# Substitutions in an antibody Fv modeled against the head-to-tail stopper

The surface of the head-to-tail stopper covered by this antibody Fv comprised a short helix near the N terminus, the loops flanking it, neighboring strands, and a loop rich in glycine and proline. All structures and binding effects described here were computed, and none was tested experimentally.

Target sequence: MSTIPGWLLRHTVTIEAYIGDSAYSPLYAAPVTARAFVEEKVRTVRNRDGEEVVSSTTVYLLPTQDCPPESRVTTHTGRTASVITSALHDGGGLPTPDHREVTLT

Starting Fv: VH: QVQLVQSGAEVKKPGSSVKVSCKASGGTDTDYAIHWVRQAPGQGLEYLGYIYLGLGIKNYNEKFKGRVTITADKSTSTAYMELSSLRSEDTAVYYCARLLHDNPYDDDAYWGQGTMVTVSS VL: DVVMTQSPLSLPVTLGQPASISCRSSQSIVFDDGENNLYWFQQRPGQSPRRLIYKASNRASGVPDRFSGSGSGTDFTLKISRVEAEDVGVYYCMQPLYGRTTFGQGTKLEIK

Backbone model:
Amino acid sequence: MSTIPGWLLRHTVTIEAYIGDSAYSPLYAAPVTARAFVEEKVRTVRNRDGEEVVSSTTVYLLPTQDCPPESRVTTHTGRTASVITSALHDGGGLPTPDHREVTLT
Amino acid sequence: QVQLVQSGAEVKKPGSSVKVSCKASGGTDTDYAIHWVRQAPGQGLEYLGYIYLGLGIKNYNEKFKGRVTITADKSTSTAYMELSSLRSEDTAVYYCARLLHDNPYDDDAYWGQGTMVTVSS
Amino acid sequence: DVVMTQSPLSLPVTLGQPASISCRSSQSIVFDDGENNLYWFQQRPGQSPRRLIYKASNRASGVPDRFSGSGSGTDFTLKISRVEAEDVGVYYCMQPLYGRTTFGQGTKLEIK
């Protein structure tokens, strides 16, 4: 059993985890700093409403890092974006390391 | 038991590109990185970059960013390094290697035999 | 980036005598796990390099116990307790911090 090696996670991001909505705005947890690998990669993904949207950025995180859809992520370049998808990859019998893969607007 | 076998020596003209292959034999695990390192004649080791085969994550030494491309084919356990816009200063032996103590299944280091790339008019 | 500085760059040694090679990093190479991520490689004439030491002090498989590594933080040492003819070659230290791998300049060990 393996986890994504720490030496791969060369970037630092700030995550404000989405915790729900108020009547007027989304609610976020306090910012946390996390080790990440940030990859500028354009892809089409499906959001929580089932709509296809374009993501410009993929972020690889430790599997234990909380980062649900709608969270705010500030990348190492200072850009703040919203999480479209957040998938936990636990290997499932495949020879791949455990990690969390997050797509950003 | 694991060996890294590289493609053969190449002679190239300035301005062209070279693509060196590196095949891992004796194993099927892809949870490791292949690193690329070169050594000009009589000189020390110079790092080019890596690809982590499990996820396709890659990074390059800033000195070579824009000229170096590292790729892999997981189905054949083969990594590739391509260097473009070749100059005479790129004449070197190019190595692929598993350098780090980072693989829980097989954590020995392995270096390929090296590929001599000669850039001359 | 982290600069790795080796000394000496040329090391003539009498057979059977000890040898010591220093490697200094421009900043700490201790990862978040508390480990000193310093590697030592040996390159014999005409051969590919091989790993001697990983994580500052751990001997790689098949490396004779006359080789030892020590140090922490920024200052590291490779020692050979009794130099043999087969030890001729160039020795490199290396750090891999977050994929920004850098090597020392190399130390050429020769028998005098």
């Amino acid at each position: 059993m393996s986890t994504i090696p720490g030496w791969l996670l060369r970037h630092t991001v700030t995550i404000e985890a989405y915790i729900g909505d108020s009547a007027y705005s989304p609610l976020y947890a306090a910012p946390v700093t996390a080790r990440a690998f940030v990859e500028e990669k354009v892809r089409t993904v499906r959001n929580r409403d089932g709509e296809e949207v374009v993501s410009s950025t993929t972020v690889y995180l430790l599997p234990t890092q909380d980062c649900p859809p709608e969270s705010r992520v500030t990348t190492h370049t200072g850009r703040t974006a919203s999480v479209i998808t957040s998938a936990l990859h636990d290997g499932g019998g495949l020879p791949t390391p455990d990690h969390r893969e997050v797509t950003l607007t | 038991q694991v060996q890294l076998v590289q493609s053969g020596a190449e002679v190239k003209k300035p301005g062209s590109s070279v693509k060196v292959s590196c095949k891992a034999s004796g194993g099927t695990d892809t949870d490791y990185a292949i690193h690329w390192v070169r050594q000009a004649p009589g000189q020390g080791l110079e790092y080019l970059g890596y690809i982590y085969l499990g996820l396709g994550i890659k990074n390059y030494n800033e000195k070579f960013k824009g000229r170096v491309t590292i790729t892999a084919d997981k189905s054949t356990s083969t990594a590739y390094m391509e260097l473009s816009s070749l100059r005479s200063e790129d004449t070197a032996v190019y190595y692929c290697a598993r350098l780090l103590h980072d693989n829980p299944y097989d954590d020995d280091a392995y270096w390929g035999q090296g590929t001599m790339v000669t850039v001359s008019s | 980036d982290v600069v790795m500085t080796q000394s000496p760059l040329s090391l003539p040694v009498t057979l059977g005598q000890p040898a010591s090679i220093s490697c200094r990093s421009s900043q700490s190479i201790v990862f978040d796990d508390g480990e000193n991520n310093l590697y030592w490689f040996q390159q014999r004439p005409g051969q590919s390099p091989r790993r001697l030491i990983y994580k500052a002090s751990n001997r790689a498989s098949g490396v004779p116990d006359r080789f030892s590594g020590s140090g922490s933080g920024t200052d590291f040492t490779l020692k050979i307790s009794r130099v043999e003819a087969e030890d001729v070659g160039v020795y490199y230290c290396m750090q891999p911090l977050y994929g920004r791998t850098t090597f020392g300049q190399g130390t050429k060990l020769e028998i005098k």

Binder residues carry the prefix H: (heavy chain) or L: (light chain), target residues carry none, and numbering is sequential along each chain. In the starting model, W7 of the target helix was surrounded by H:A33, H:H35, H:Y50, H:L100, H:D102 and L:F31. CDR-H2 covered L8 and P97, while CDR-L3 faced R10 and R35. Each variant was built on and compared with the current lead, initially the starting Fv.

## CDR-L3 and the residues around the target helix

L:G99F/L:R100I looked neutral for predicted binding when checked in silico. In CDR-L3, L:R100 had placed a positive charge near R10, whereas isoleucine made no stable contact. L:G99 had grazed W7, and phenylalanine only grazed R10. L:Y98 also lost its contacts with R10 and R35, which may have offset any relief of repulsion.

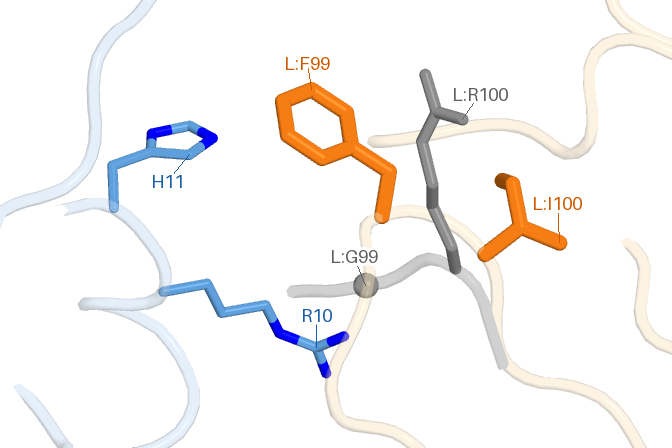
L:G99F/L:R100I near target R10 and H11, with the earlier binder overlaid on the new pose, old side chains in gray, new ones in orange and target residues in blue. These views use one predicted model apiece and draw its polar contacts as dashes; the description keeps to bonds found in a majority of the models.

H:A33M/L:F31Y was predicted to bind more loosely than the current lead. Both original residues, in CDR-H1 and CDR-L1 respectively, had rested against W7. The variant could not be placed reliably on the target. Larger side chains may have crowded the tryptophan, but their separate effects were unresolved.

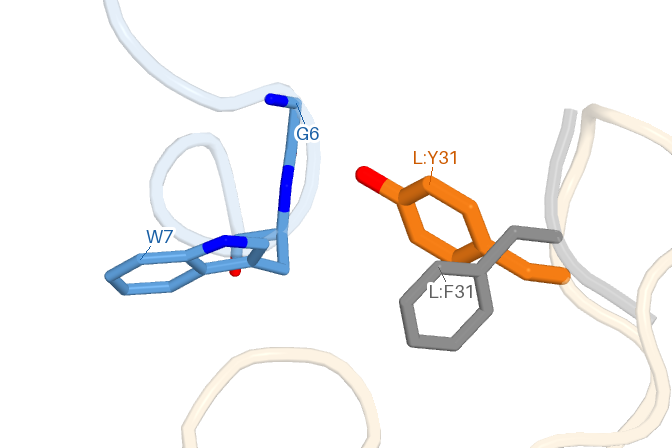
L:F31Y beside target G6 and W7.

L:Y98F gave essentially no change in predicted binding. The CDR-L3 tyrosine had lain against R10 and R35; phenylalanine kept the R10 contact and formed a backbone hydrogen bond to that residue. The hydroxyl therefore seemed dispensable, though its removal offered no advantage.

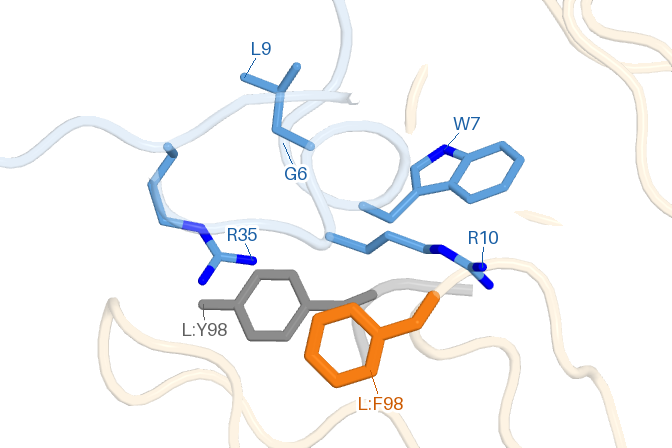
L:Y98F with target W7, R10 and R35.

## CDR-H2 and the surface around L8

In simulations of the complex, H:Y52N was predicted to bind less favorably than the current lead. This CDR-H2 tyrosine had spanned P5, L8 and P97, and no dependable pose emerged with asparagine. A short polar amide probably could not replace the broad face that an aromatic ring offers to proline and leucine.

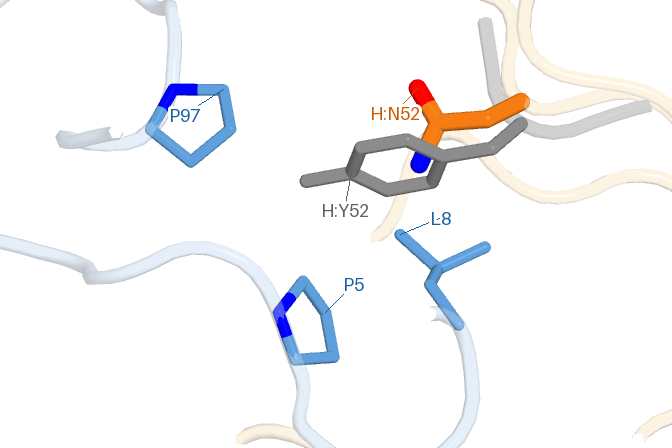
H:Y52N, overlaid on the earlier pose, with target P5, L8 and P97.

H:Y50H/H:Y52I/L:Y98E reduced predicted affinity. It replaced tyrosines that had contacted W7 and L8 (H:Y50), P5, L8 and P97 (H:Y52), and R10 and R35 (L:Y98). Although glutamate could in principle complement the arginines, the binding geometry became uncertain. Loss of aromatic surface was a plausible cause, but no single substitution could be blamed.

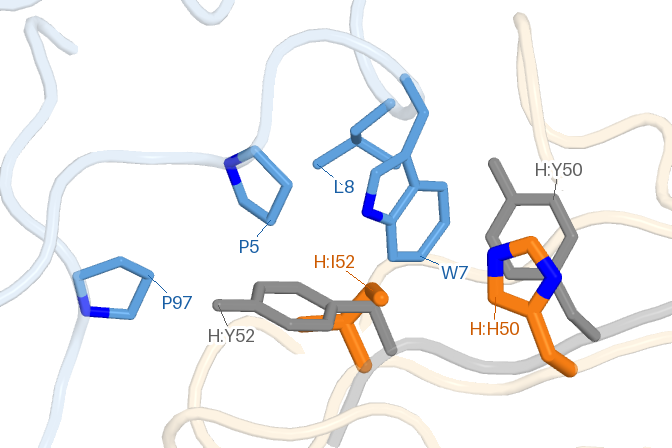
H:Y50H/H:Y52I with target P5, W7, L8 and P97.

H:D31N/H:I57L appeared in silico to be a large improvement and became the current lead. In CDR-H1, H:D31 had hydrogen-bonded to S2, whereas the neutral asparagine lay against T96 and P97. In CDR-H2, leucine touched the same hydrophobic patch as isoleucine, formed by L8, F37 and Y60. Elsewhere, H:N59 lost its hydrogen bond to R10. Leucine's different branching may have fitted the patch better, or the new loop contacts may have helped; the two were not separated.

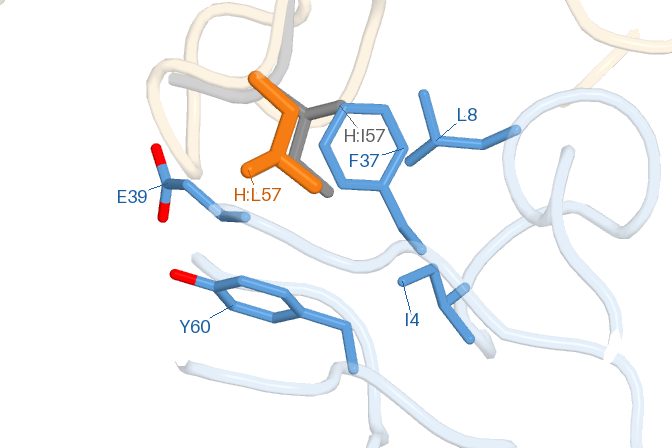
H:I57L with target L8, F37 and Y60.

H:G54A/L:R100D was predicted to bind more tightly than the current lead and replaced it. H:G54 in CDR-H2 had only brushed T96, while alanine, with its added methyl group, met P97. The charge reversal at L:100 turned a like-charge encounter with R10 into a salt bridge. Since the earlier variant with isoleucine there had been neutral, supplying the opposite charge may have mattered more than removing the arginine, although alanine could also have contributed.

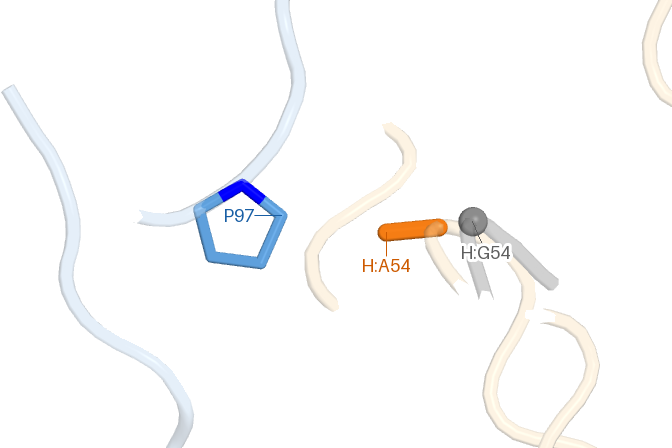
H:G54A beside target P97.

H:A33Y/H:Y52F produced a large regression in predicted binding. Phenylalanine preserved the contacts of H:Y52 with P5, L8 and P97. Tyrosine at H:33 reached P5 and L8 as well as W7, but W7 lost its contact with H:Y50 and its hydrogen bond with H:D102. The bulk at H:33 was thus the likelier cause, apparently gaining contacts at the expense of those already holding the tryptophan.

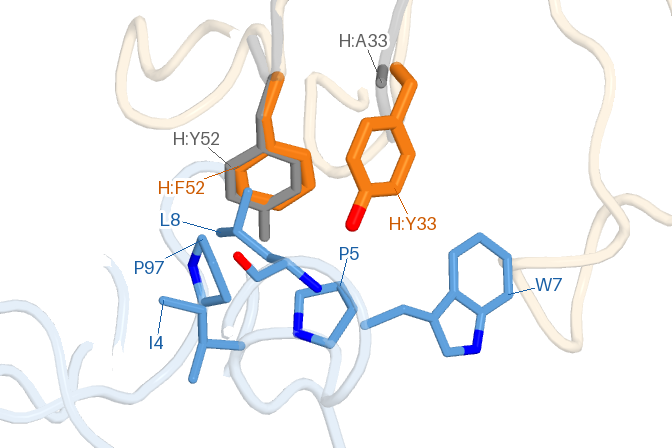
H:A33Y/H:Y52F with target P5, W7, L8 and P97.

In the modeled complex, the CDR-H2 variant H:Y50G/H:L57K/H:N59D was expected to bind far less favorably than the current lead. Glycine removed the ring that had covered W7 and L8, leaving only a glancing contact with W7. Lysine retained the leucine's partners and added a salt bridge to E39, while residue H:59 moved from R10 to W7. The pose shifted, and both the H:D102 hydrogen bond to W7 and the L:D100 salt bridge to R10 disappeared. The new ion pair evidently could not compensate for this wider disruption.

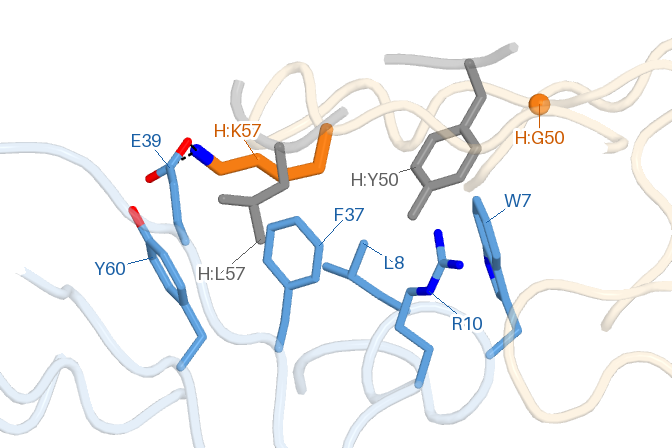
H:Y50G/H:L57K with target W7, L8, F37, E39 and Y60.

H:Y52H/H:Y105D was roughly neutral for predicted affinity and was not carried forward. Histidine kept the tyrosine's contacts with L8 and P97 but not P5, suggesting that a smaller aromatic ring could serve. In CDR-H3, H:Y105 had only skimmed M1, and aspartate found no lasting partner. H:L55 lost contact with Y60 and H99, perhaps balanced by a new main-chain hydrogen bond between L:G99 and W7.

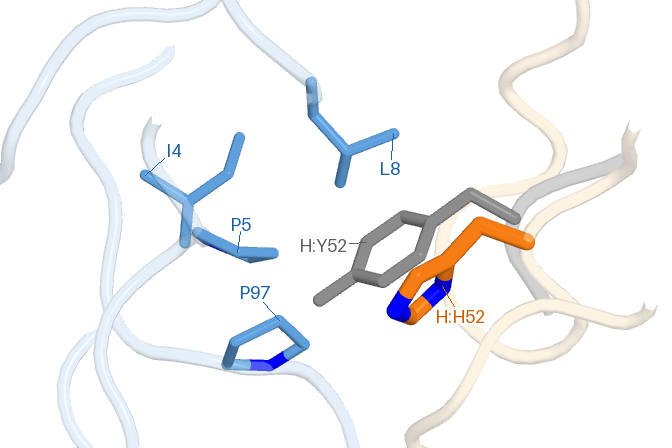
H:Y52H with target I4, P5, L8 and P97.

## The flanks of W7 and L8

L:P96N showed a gain in computed binding and became the current lead. The CDR-L3 proline had made no persistent target contact, and asparagine only just reached W7, while L:F31 gained a contact with G6. These small changes did not clearly explain the result. Releasing proline's backbone constraint may have let the light-chain loops settle against the helix.

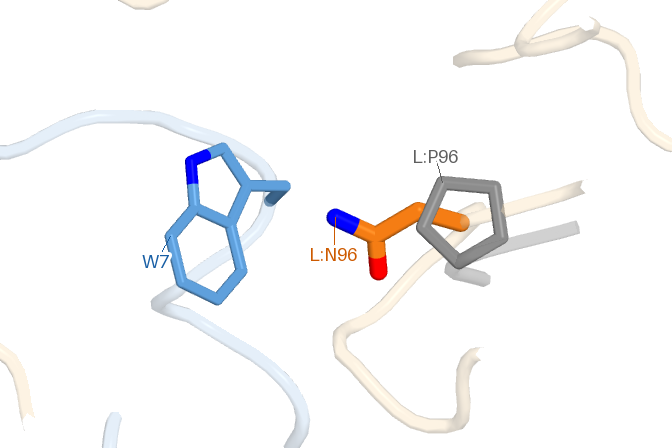
L:P96N beside target W7.

H:Y52K/H:N59S was predicted to bind far more loosely than the current lead. H:Y52 had covered P5, L8 and P97, and H:N59 had leaned on R10; the variant yielded no trustworthy pose. A flexible, charged lysine probably suited this nonpolar surface poorly, in keeping with the H:Y52N result, although the serine may have added to the loss.

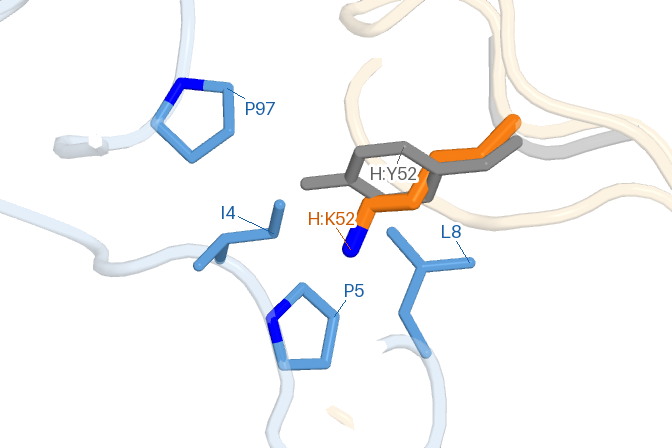
H:Y52K, overlaid on the earlier pose, with target I4, P5, L8 and P97.

## The G93–P97 loop and the W7 pocket

H:N31H/L:F31N/L:D32W improved predicted binding and was adopted as the current lead. H:N31 had by then been hydrogen-bonded to S2 and in contact with P97. Histidine instead bonded to the G93 backbone and lay against T96 and P97, a dual role suited to a polar ring. In CDR-L1, L:F31N gave up contacts with G6 and W7. The adjacent tryptophan, however, set its broad surface against G6 and R35, where aspartate had scarcely reached R35.

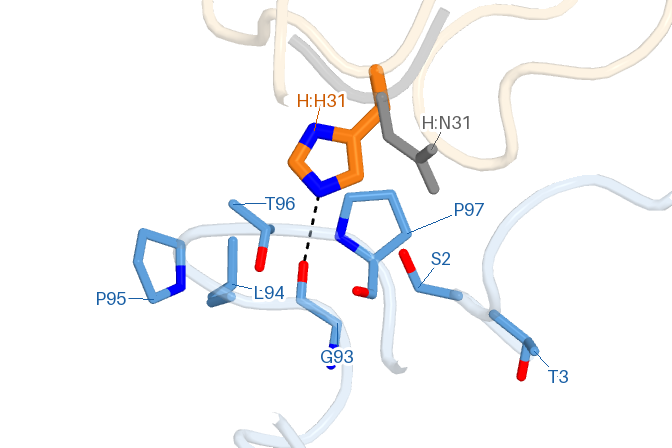
H:N31H with target S2, G93, T96 and P97.

In simulations, H:H31N/H:D108E was predicted to bind less favorably than the current lead. Asparagine returned to S2 and abandoned G93, T96 and P97. H:L55 exchanged I4 and T96 for Y60 and H99, and L:W32 lost G6. Neither acidic residue at H:108 in CDR-H3 held a target contact, which pointed toward H:31 as the cause.

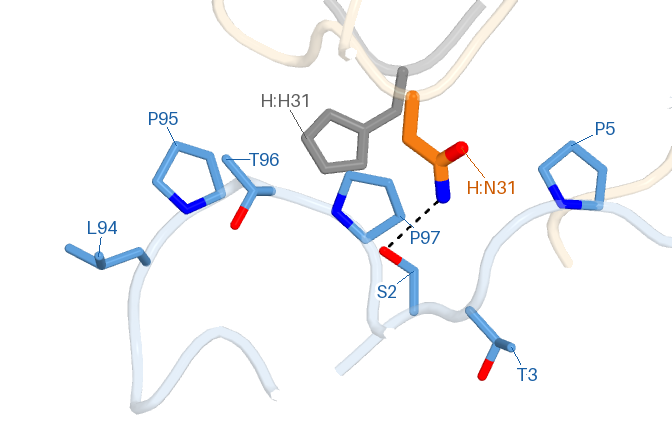
H:H31N with target S2, P95, T96 and P97.

H:D102E/L:Y98I lowered computed affinity. In CDR-H3, glutamate still touched W7 but lost the aspartate's hydrogen bond, presumably because the extra methylene misplaced the carboxylate relative to the indole NH. Isoleucine at L:98 kept R10 and R35 but lost the contact that tyrosine had by then formed with W7. Both substitutions thus took interactions from W7, and new hydrogen bonds from H:H31 to S2 and the P95 backbone apparently did not make up for them.

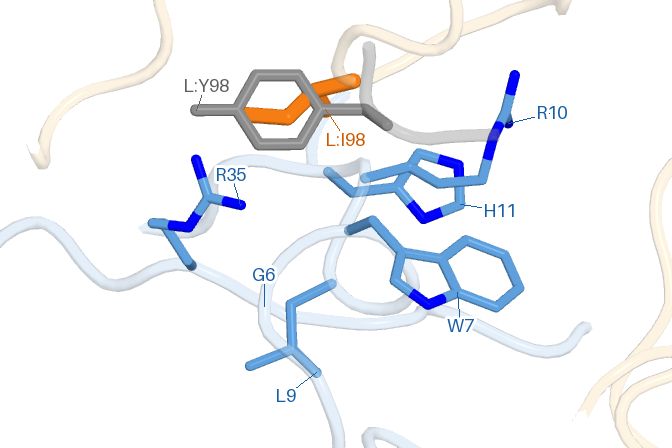
L:Y98I with target W7, R10 and R35.

H:H31N, checked alone in silico, weakened predicted binding. The G93 hydrogen bond and the contacts with T96 and P97 again gave way to a hydrogen bond with S2, and H:L55 again left T96. This variant isolated the preference for histidine over asparagine and showed that H:D108E was not needed to explain the earlier decline.

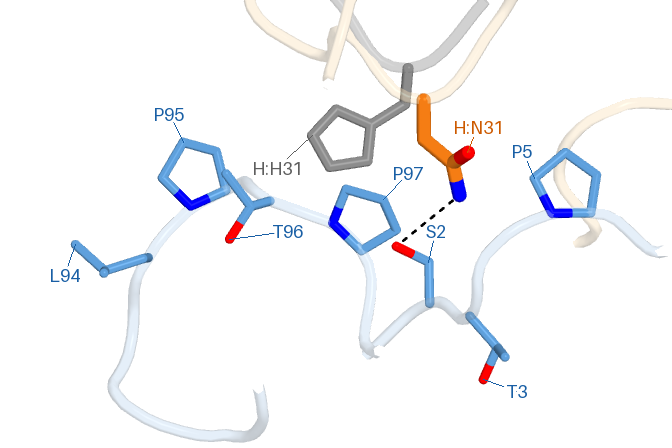
H:H31N with target S2, T3, T96 and P97.

H:A33M/L:N96Y was predicted to bind much more weakly than the current lead. Methionine touched W7 as alanine had, and tyrosine replaced the asparagine's marginal contact with a hydrogen bond to the W7 backbone. However, H:Y50 lost W7, and H:H31 lost G93 and T96 while bonding to the P95 backbone. H:Y50 had also parted from W7 in the variant containing H:A33Y, suggesting crowding at H:33, although that position was never changed alone.

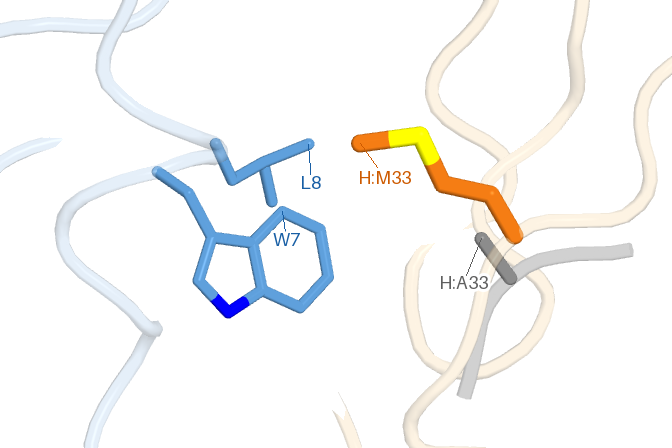
H:A33M beside target W7 and L8.

## The interface as a whole

The highest-ranked design carried H:D31H/H:G54A/H:I57L/L:F31N/L:D32W/L:P96N/L:R100D relative to the starting Fv. It was predicted to bind far better than the start, and its interface was modeled with confidence.

Final Fv: VH: QVQLVQSGAEVKKPGSSVKVSCKASGGTDTHYAIHWVRQAPGQGLEYLGYIYLALGLKNYNEKFKGRVTITADKSTSTAYMELSSLRSEDTAVYYCARLLHDNPYDDDAYWGQGTMVTVSS VL: DVVMTQSPLSLPVTLGQPASISCRSSQSIVNWDGENNLYWFQQRPGQSPRRLIYKASNRASGVPDRFSGSGSGTDFTLKISRVEAEDVGVYYCMQNLYGDTTFGQGTKLEIK

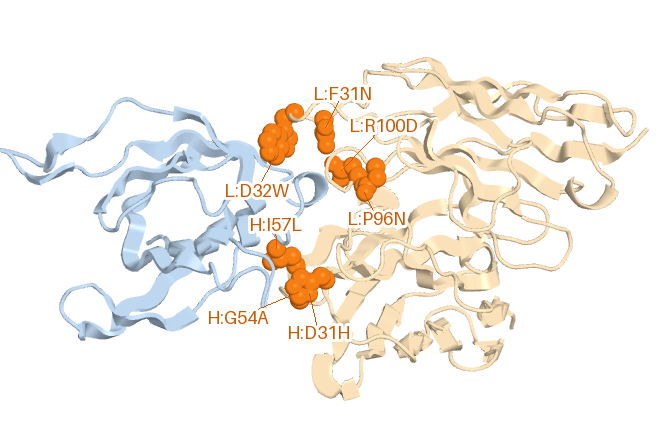
The whole final complex, with the target in pale blue, the binder in pale orange and side chains that differ from the start as orange spheres.

The predictions favored a closely fitted pocket for W7, with a small residue at H:33, tyrosine at H:50, leucine at H:100 and a hydrogen-bonding aspartate at H:102. At its edge, asparagine was preferred to proline at L:96. The surface formed by P5, L8 and P97 called for an aromatic ring at H:52, and the G93–P97 loop for histidine at H:31. With support only from combined substitutions, the models also favored alanine at H:54 against P97, leucine at H:57 against L8, F37 and Y60, tryptophan at L:32 against G6 and R35, and aspartate at L:100 opposite R10. Either tyrosine or phenylalanine served at L:98.

The predictions argued against adding bulk at H:33, removing the rings at H:50 or H:52, and lengthening the acidic side chain at H:102, although of these only the loss at H:52 was tested alone. An added salt bridge or hydrogen bond brought no net predicted benefit when the variant also broke the contacts of H:Y50 or H:D102 with W7.